Researcher: The target is a DUF4189 domain-containing protein.

Target sequence: MFHSKISQVLIATMFSVPAVGLVGAQNALANANYGAMAYSVSTGSHGYSYDYTTPQEATNVAIRFCEKYAKTGDCKSLVVFKNGCGALARASDYSAGSGWGVDRATAESYALQSCQKYGPNCKVVSWVCTSR

Starting binder: SIENITADELIEKLEEFKEVAEEVGNENMVHAADLMIETVEENRDNVREVIRERAPGFGEEELEEMQKFAEEHGLEEMAEFLEEALEFLRSQ

Predicted starting complex, target first:
């Protein structure tokens, strides 16, 4: 098994701890906490993710949860962010906006501003923050 | 208690949490429950470890929001679990 160890095939895997030095730097990069939010304009459903190690995984997870709820195949990523908070706002006509920032209030403010450009009666539907 | 809870027991409480969140239209909390369920399913033998490692769905701010929701809606067992999880996290 296991693991991973792998892994490292990172050039510096010759130490007793698979995570020596370069892995520490790579773990810092791999611990850059990514989040994403996805949205279905046809249903108003959304998905989100946080604390994933890559922006691609974060995006894929957000879309997967969005499709779990929407079941339409039209979910699209609206925002990918790291080391902060993301938010999604939705208008009564299902227009939407998203944003991100260093804290919840900033992300929600940007999401509402974005949403208000496109539709009426925008409200924040969800927000998430990365742990790191 | 987080020391003794099984994956099946935690998922059962998360489904109850999710049903209440669906009933009141709190989409954020529905999603929070689903993400936590997914992580627990993927780590069935390691519930305490997913908390320690802050696996997806177990971020401190998300846990705090879920705890507030659980307390607000009388989900006593889930609120107790979330309180214990937060205490464990903060003790690390």
């Amino acid at each position: 098994m296991f693991h991973s160890k792998i892994s490292q095939v990172l050039i510096a895997t010759m130490f007793s701890v698979p995570a020596v030095g370069l892995v520490g730097a790579q773990n810092a990069l791999a611990n850059a906490n990514y989040g994403a939010m996805a949205y279905s304009v046809s249903t108003g459903s959304h998905g989100y993710s946080y604390d994933y190690t890559t922006p691609q995984e974060a995006t894929n997870v957000a879309i997967r949860f969005c499709e779990k709820y929407a079941k339409t195949g039209d979910c699209k990523s609206l925002v990918v962010f790291k080391n902060g908070c993301g938010a999604l706002a939705r208008a009564s006509d299902y227009s939407a906006g998203s944003g991100w920032g260093v804290d919840r209030a900033t992300a929600e403010s940007y999401a509402l501003q974005s949403c208000q450009k496109y539709g009426p009666n925008c409200k924040v539907v969800s927000w998430v923050c990365t742990s790191r | 208690s987080i020391e003794n809870i099984t994956a099946d027991e935690l998922i059962e409480k998360l489904e109850e949490f999710k049903e209440v969140a669906e009933e009141v239209g709190n989409e954020n909390m529905v999603h929070a429950a689903d993400l936590m369920i997914e992580t627990v399913e993927e780590n069935r033998d390691n519930v305490r470890e997913v908390i320690r490692e802050r696996a997806p769905g177990f971020g401190e701010e998300e846990l705090e929001e879920m705890q507030k929701f659980a307390e607000e809606h009388g989900l006593e067992e889930m609120a107790e679990f979330l309180e214990e999880a937060l205490e464990f996290l903060r003790s690390q």

Modeller: All structures and outcomes here are computed predictions, with no experimental confirmation.

Researcher: Is the binder mutation P56→V predicted to harm or help the complex?

Modeller: To harm it, severely. This loop proline rests against the target's Y52, and with valine no reliable pose emerges. Proline restricts the backbone, so it may hold the loop in a shape that fits. The starting design remains our reference, the best so far.

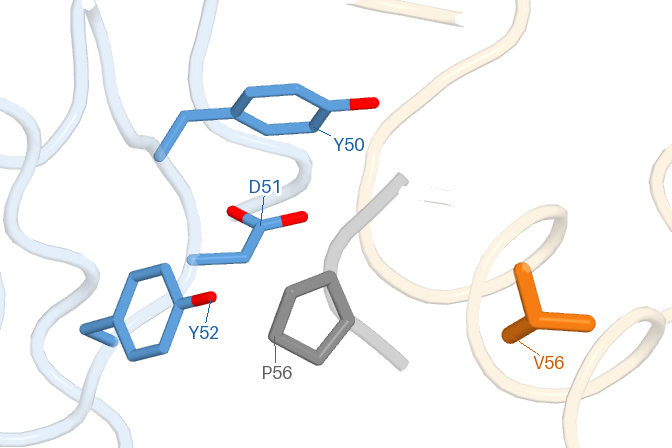
P56→V overlaid on the reference pose, with the old side chain gray, the new one orange and target residues Y50, D51 and Y52 blue. Dashes in these pictures mark polar contacts in a single prediction; a bond that most other predictions lack is treated as absent in the text.

Researcher: I'm tempted to drop P56→L. Would I miss a better predicted binder?

Modeller: No, drop it; predicted binding falls sharply. Leucine could in principle cover the target's Y52, yet it too leaves the pose uncertain. Hydrophobicity alone apparently cannot replace proline.

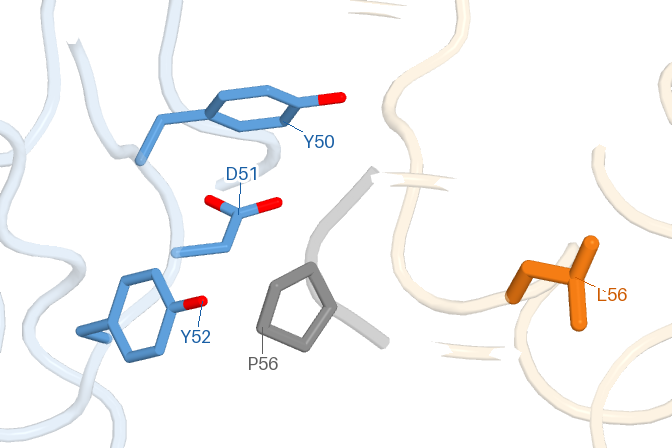
P56→L overlaid on the reference pose, near target Y50, D51 and Y52.

Researcher: Does H31→V increase binding, decrease it or leave it unchanged in the predictions?

Modeller: Predicted binding decreases greatly. From the binder's helix 2, H31 nestles against target G47, Y48, F65 and Y69 and hydrogen-bonds to the Y48 backbone. The valine candidate has no dependable placement, probably because valine offers neither the flat ring nor the polar nitrogens.

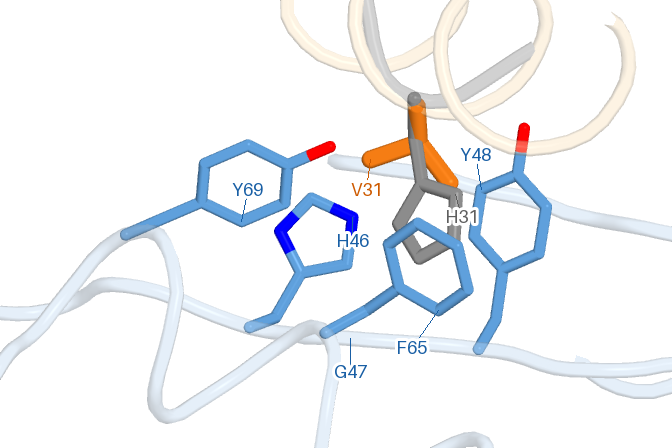
H31→V overlaid on the reference pose, near target H46, G47, Y48, F65 and Y69.

Researcher: Should I expect the target to be bound less tightly after G57→V?

Modeller: Yes, much less tightly, by prediction. The backbone of this loop glycine hydrogen-bonds to target Y50, whereas valine yields no convincing complex. The loop may need a bend or close approach that glycine allows and a branched side chain resists.

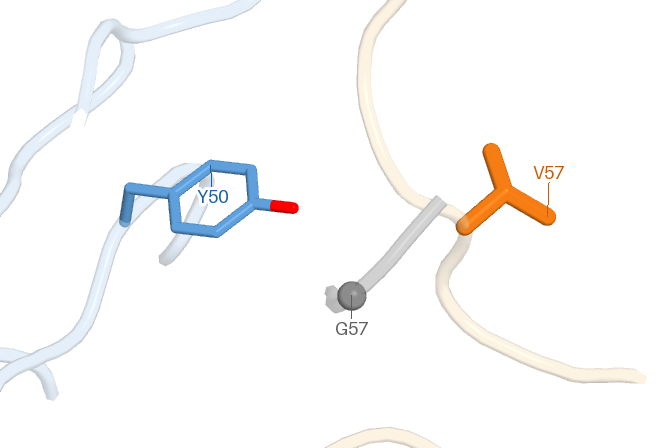
G57→V overlaid on the reference pose, near target Y50.

Researcher: Is G59→R harmful or helpful?

Modeller: Harmful, in the prediction. This loop glycine also makes a backbone hydrogen bond to target Y50. Arginine instead lies against Y50 and bonds to the target's C129 backbone. Binder E62 gains a hydrogen bond to Y50, but binder N28 loses its bonds to target Y48, and binder E27 leaves target V125. Those losses seem to outweigh the gains.

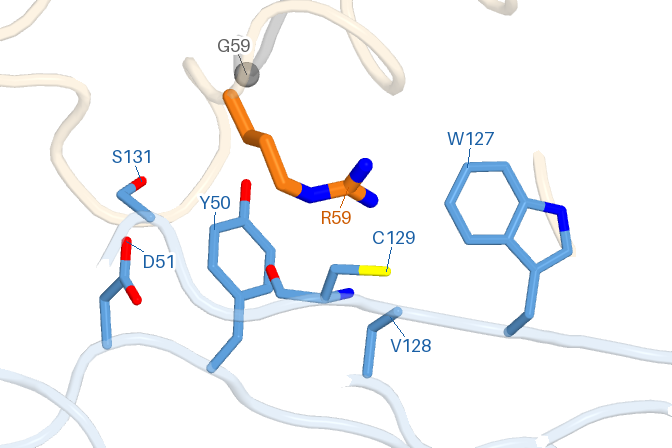
G59→R with target Y50, D51, W127, V128, C129 and S131.

Researcher: Would dropping E62→Q mean missing a better candidate?

Modeller: Yes, keep it; it is predicted to bind better and becomes the reference. At this helix 4 position, both side chains hydrogen-bond to target Y48 and lean on Y50, so the contacts don't explain the gain. Possibly a neutral amide is easier than a charge to shield from water beside those rings.

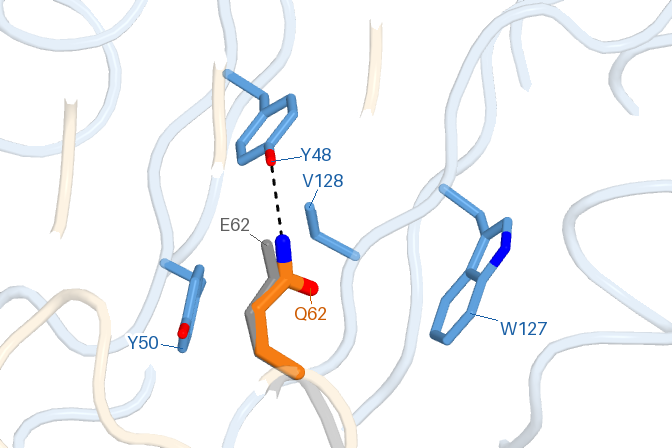
E62→Q with target Y48, Y50, W127 and V128.

Researcher: How would you classify predicted binding after E53→R: increased, decreased or unchanged?

Modeller: It is predicted to increase, so the reference now carries E53→R/E62→Q. Neither side chain at this helix 3 position touches the target steadily, and binder N28 even loses its hydrogen bond to the target's W127 backbone. The contacts leave the gain unexplained, though reversing a charge on this acidic binder might improve its overall electrostatics.

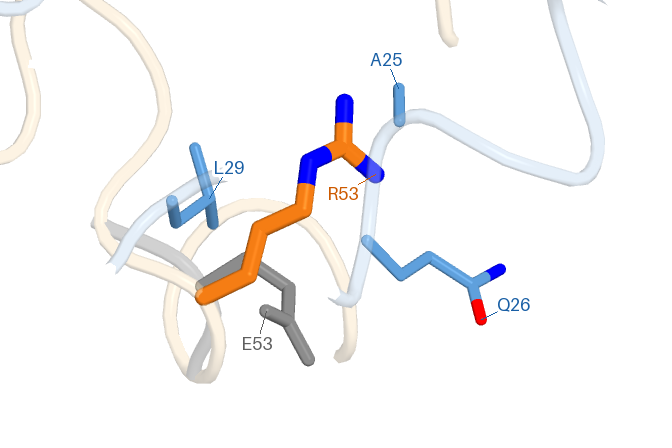
E53→R with target A25, Q26 and L29.

Researcher: Is the target expected to be held less tightly after A55→H?

Modeller: No, predicted binding is about the same. Neither alanine nor histidine makes a lasting target contact from this loop position. Binder N28 regains its bond to the target's W127 backbone, and binder E61 forms a salt bridge with target R132, without clear benefit. The reference keeps A55.

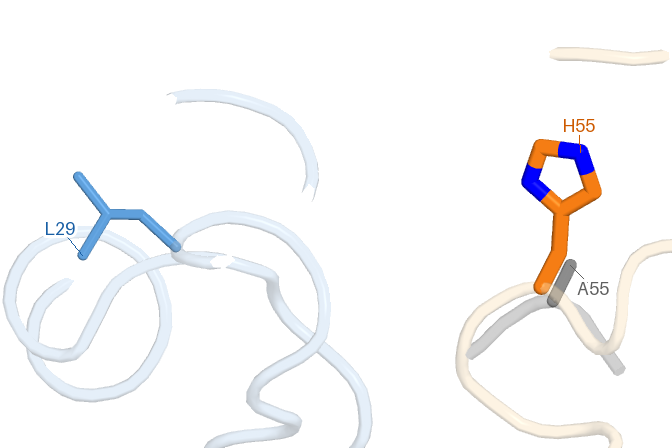
A55→H with target L29.

Researcher: Does E27→D help or harm the complex?

Modeller: It is predicted to harm it. E27, on helix 2, forms a salt bridge with target R90 and sits against V125. Aspartate keeps the charge but holds neither contact, presumably because it is a carbon shorter. The binder's N28 also trades a hydrogen bond to target Y48 for one to S126.

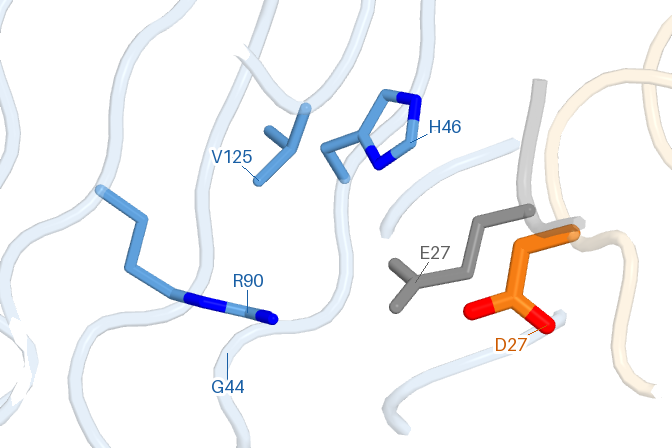
E27→D with target G44, H46, R90 and V125.

Researcher: If I leave Q62→P off the panel, do I lose a better candidate?

Modeller: No, leave it off; modelled binding drops steeply. Proline still touches target Y50 but loses glutamine's hydrogen bond to Y48, and it probably distorts helix 4 as well. A new bond from binder N28 to target S126 doesn't compensate.

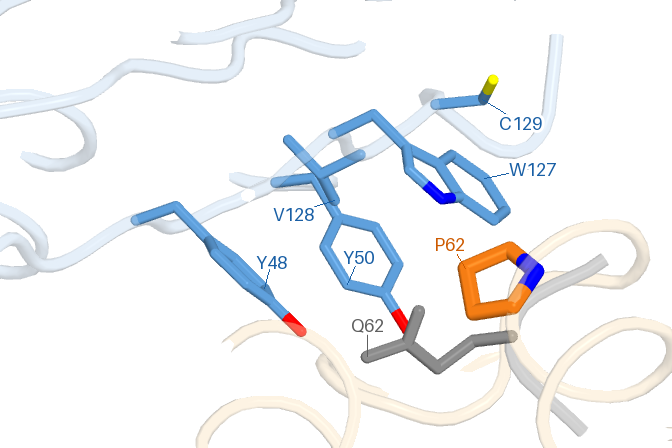
Q62→P with target Y48, Y50, W127, V128 and C129.

Researcher: Classify N28→Q: is predicted binding increased, decreased or unchanged?

Modeller: Increased, in the prediction, making E53→R/E62→Q/N28→Q the reference. This helix 2 residue keeps its backbone hydrogen bond to target Y48 and its contact with S126, while exchanging a side-chain bond to Y48 for one to the W127 backbone. Glutamine's extra length may suit that partner. The gain comes despite binder G59 losing its backbone bond to target Y50.

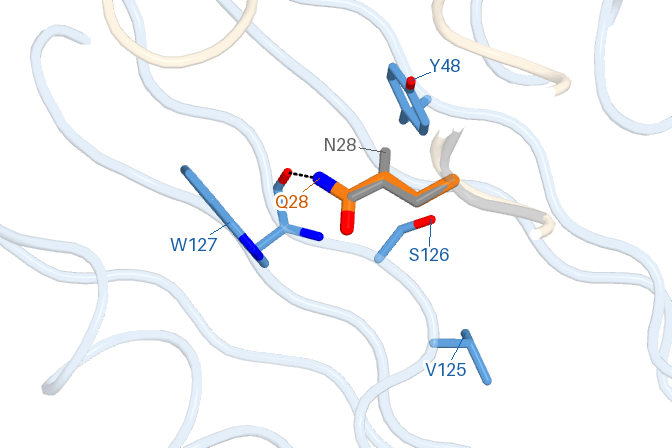
N28→Q with target Y48, V125, S126 and W127.

Researcher: Will modelled binding be looser after E27→T?

Modeller: Yes, it is predicted to loosen. Threonine only grazes target H46 and V125, and the salt bridge to R90 is gone. Binder R54 also loses the contact it has with target S131 in the reference. Together with aspartate, this suggests position 27 needs both charge and reach.

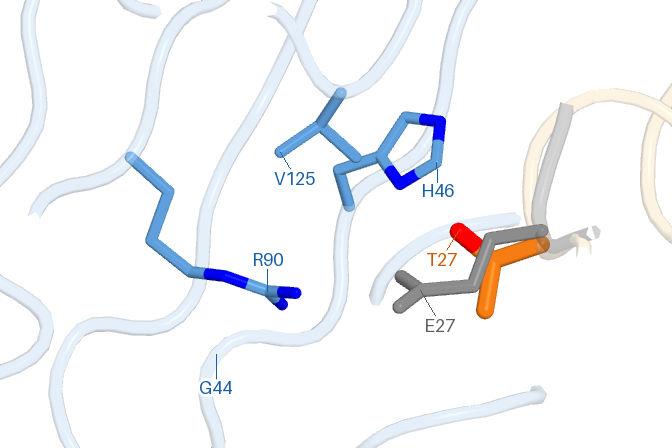
E27→T with target G44, H46, R90 and V125.

Researcher: Is G57→L helpful or harmful to the complex?

Modeller: Very harmful, as computed. The loop's backbone bond to target Y50 disappears, and leucine finds no stable contact. The binder shifts position, and its R54 parts from target S131. Like valine, leucine seems ill suited to the space or backbone geometry here.

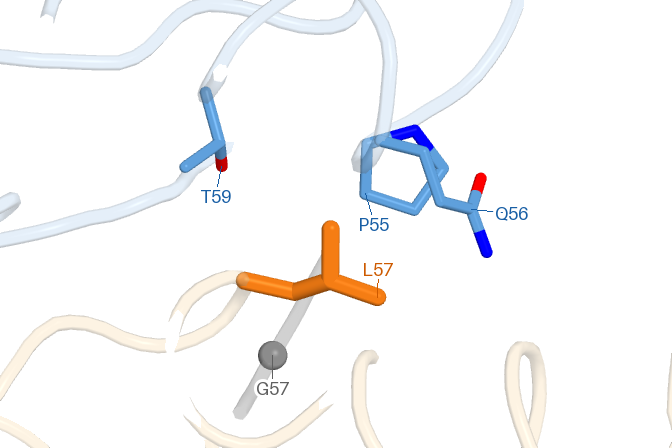
G57→L with the earlier binder overlaid on the new pose, showing target P55, Q56 and T59.

Researcher: Suppose I discard V30→K. Am I missing a better candidate?

Modeller: No; predicted binding is far weaker. V30, on helix 2, merely brushes target Y69, yet lysine leaves no trustworthy pose. So light a contact hardly explains the loss. A positive charge might be unwelcome near the target's K68, but that is a guess.

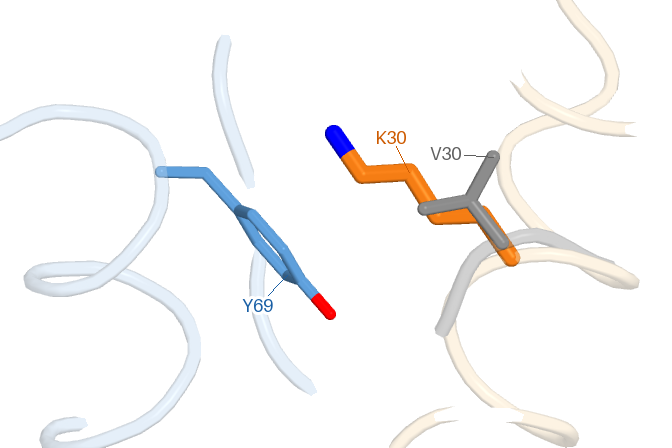
V30→K overlaid on the reference pose, near target Y69.

Researcher: With P56→Y, does expected binding rise, fall or hold?

Modeller: It is expected to fall a long way. Tyrosine keeps proline's contact with target Y52 and adds D51, but the binder moves. Its R54 loses target S131, and its E65 loses a salt bridge to target R104. As with valine and leucine, proline's shape appears to matter more than added surface.

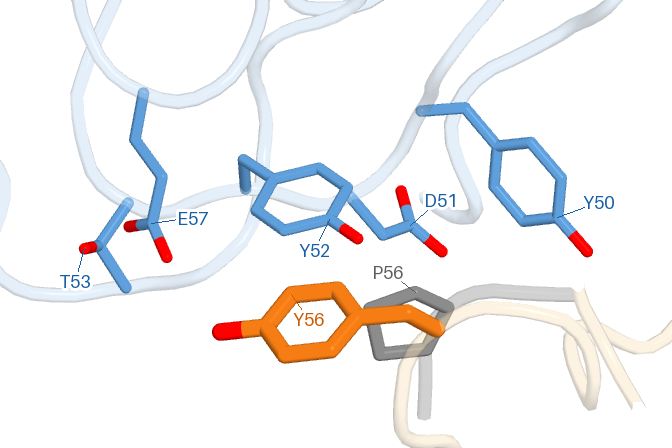
P56→Y with target Y50, D51, Y52, T53 and E57.

Researcher: Is the target predicted to be bound less tightly after D34→P?

Modeller: Yes, predicted binding is much weaker. D34 lies against target F65 and hydrogen-bonds to Y69, while the proline candidate cannot be placed with confidence. Proline lacks both the carboxylate and a backbone NH, so it likely disrupts helix 2 besides removing that bond.

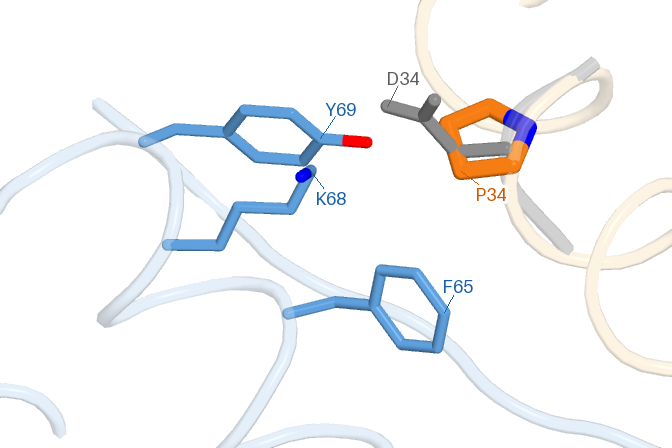
D34→P overlaid on the reference pose, near target F65, K68 and Y69.

Researcher: Would A32→W harm or help?

Modeller: The prediction is substantial harm. A32, on helix 2, hydrogen-bonds through its backbone to target Y48. Tryptophan replaces that bond with packing against Y48 and W127, and binder E65 loses its salt bridge to target R104. The large ring may keep the helices from seating closely.

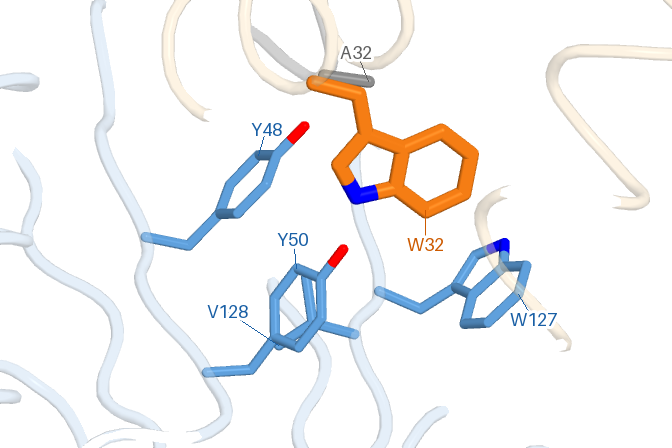
A32→W with target Y48, Y50, W127 and V128.

Researcher: I'm tempted to set E38→Q aside. Would that cost me a better candidate?

Modeller: No; computed binding declines drastically. E38, on helix 2, forms a salt bridge with target R64 and rests on F65. Glutamine is nearly the same size but gives no reliable pose, which points to the charge. The same swap helps at position 62, where there is no salt bridge to lose.

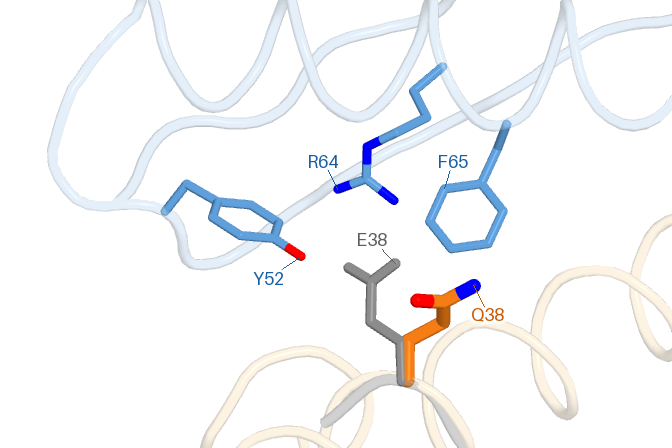
E38→Q overlaid on the reference pose, near target Y52, R64 and F65.

Researcher: Which design is best overall?

Modeller: The one carrying N28→Q/E53→R/E62→Q. It is predicted to bind far better than the start, with a confidently modelled interface.

Final sequence: SIENITADELIEKLEEFKEVAEEVGNEQMVHAADLMIETVEENRDNVREVIRRRAPGFGEEQLEEMQKFAEEHGLEEMAEFLEEALEFLRSQ

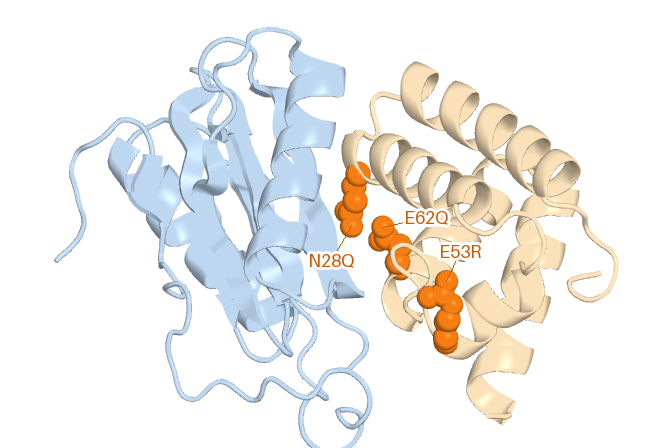
The final complex, with the target pale blue, the binder pale orange and the side chains changed by N28→Q/E53→R/E62→Q as orange spheres.

Researcher: What does this target want from a binder?

Modeller: The predictions favor a close fit to its aromatic residues, Y48, Y50, F65 and Y69, supported by salt bridges. On the binder's helix 2, that means histidine at 31, a small residue at 32, glutamine at 28 reaching the target's W127 backbone, and glutamates at 27 and 38 for target R90 and R64. Binder D34 and L35 also meet the aromatic surface, though only proline is tried at 34, and nothing at 35.

In the binder's loop, they favor proline at 56 and glycine at 57 and 59. On helix 4, they prefer neutral glutamine at 62 against target Y50, while binder E65, itself never varied, pairs with target R104. Arginine is favored at binder position 53 despite having no steady contact.

They argue against proline at helical positions 34 and 62, lysine at 30, shortening or neutralizing the salt-bridging glutamates, and added bulk at 32, 56, 57 or 59, even when it makes new contacts.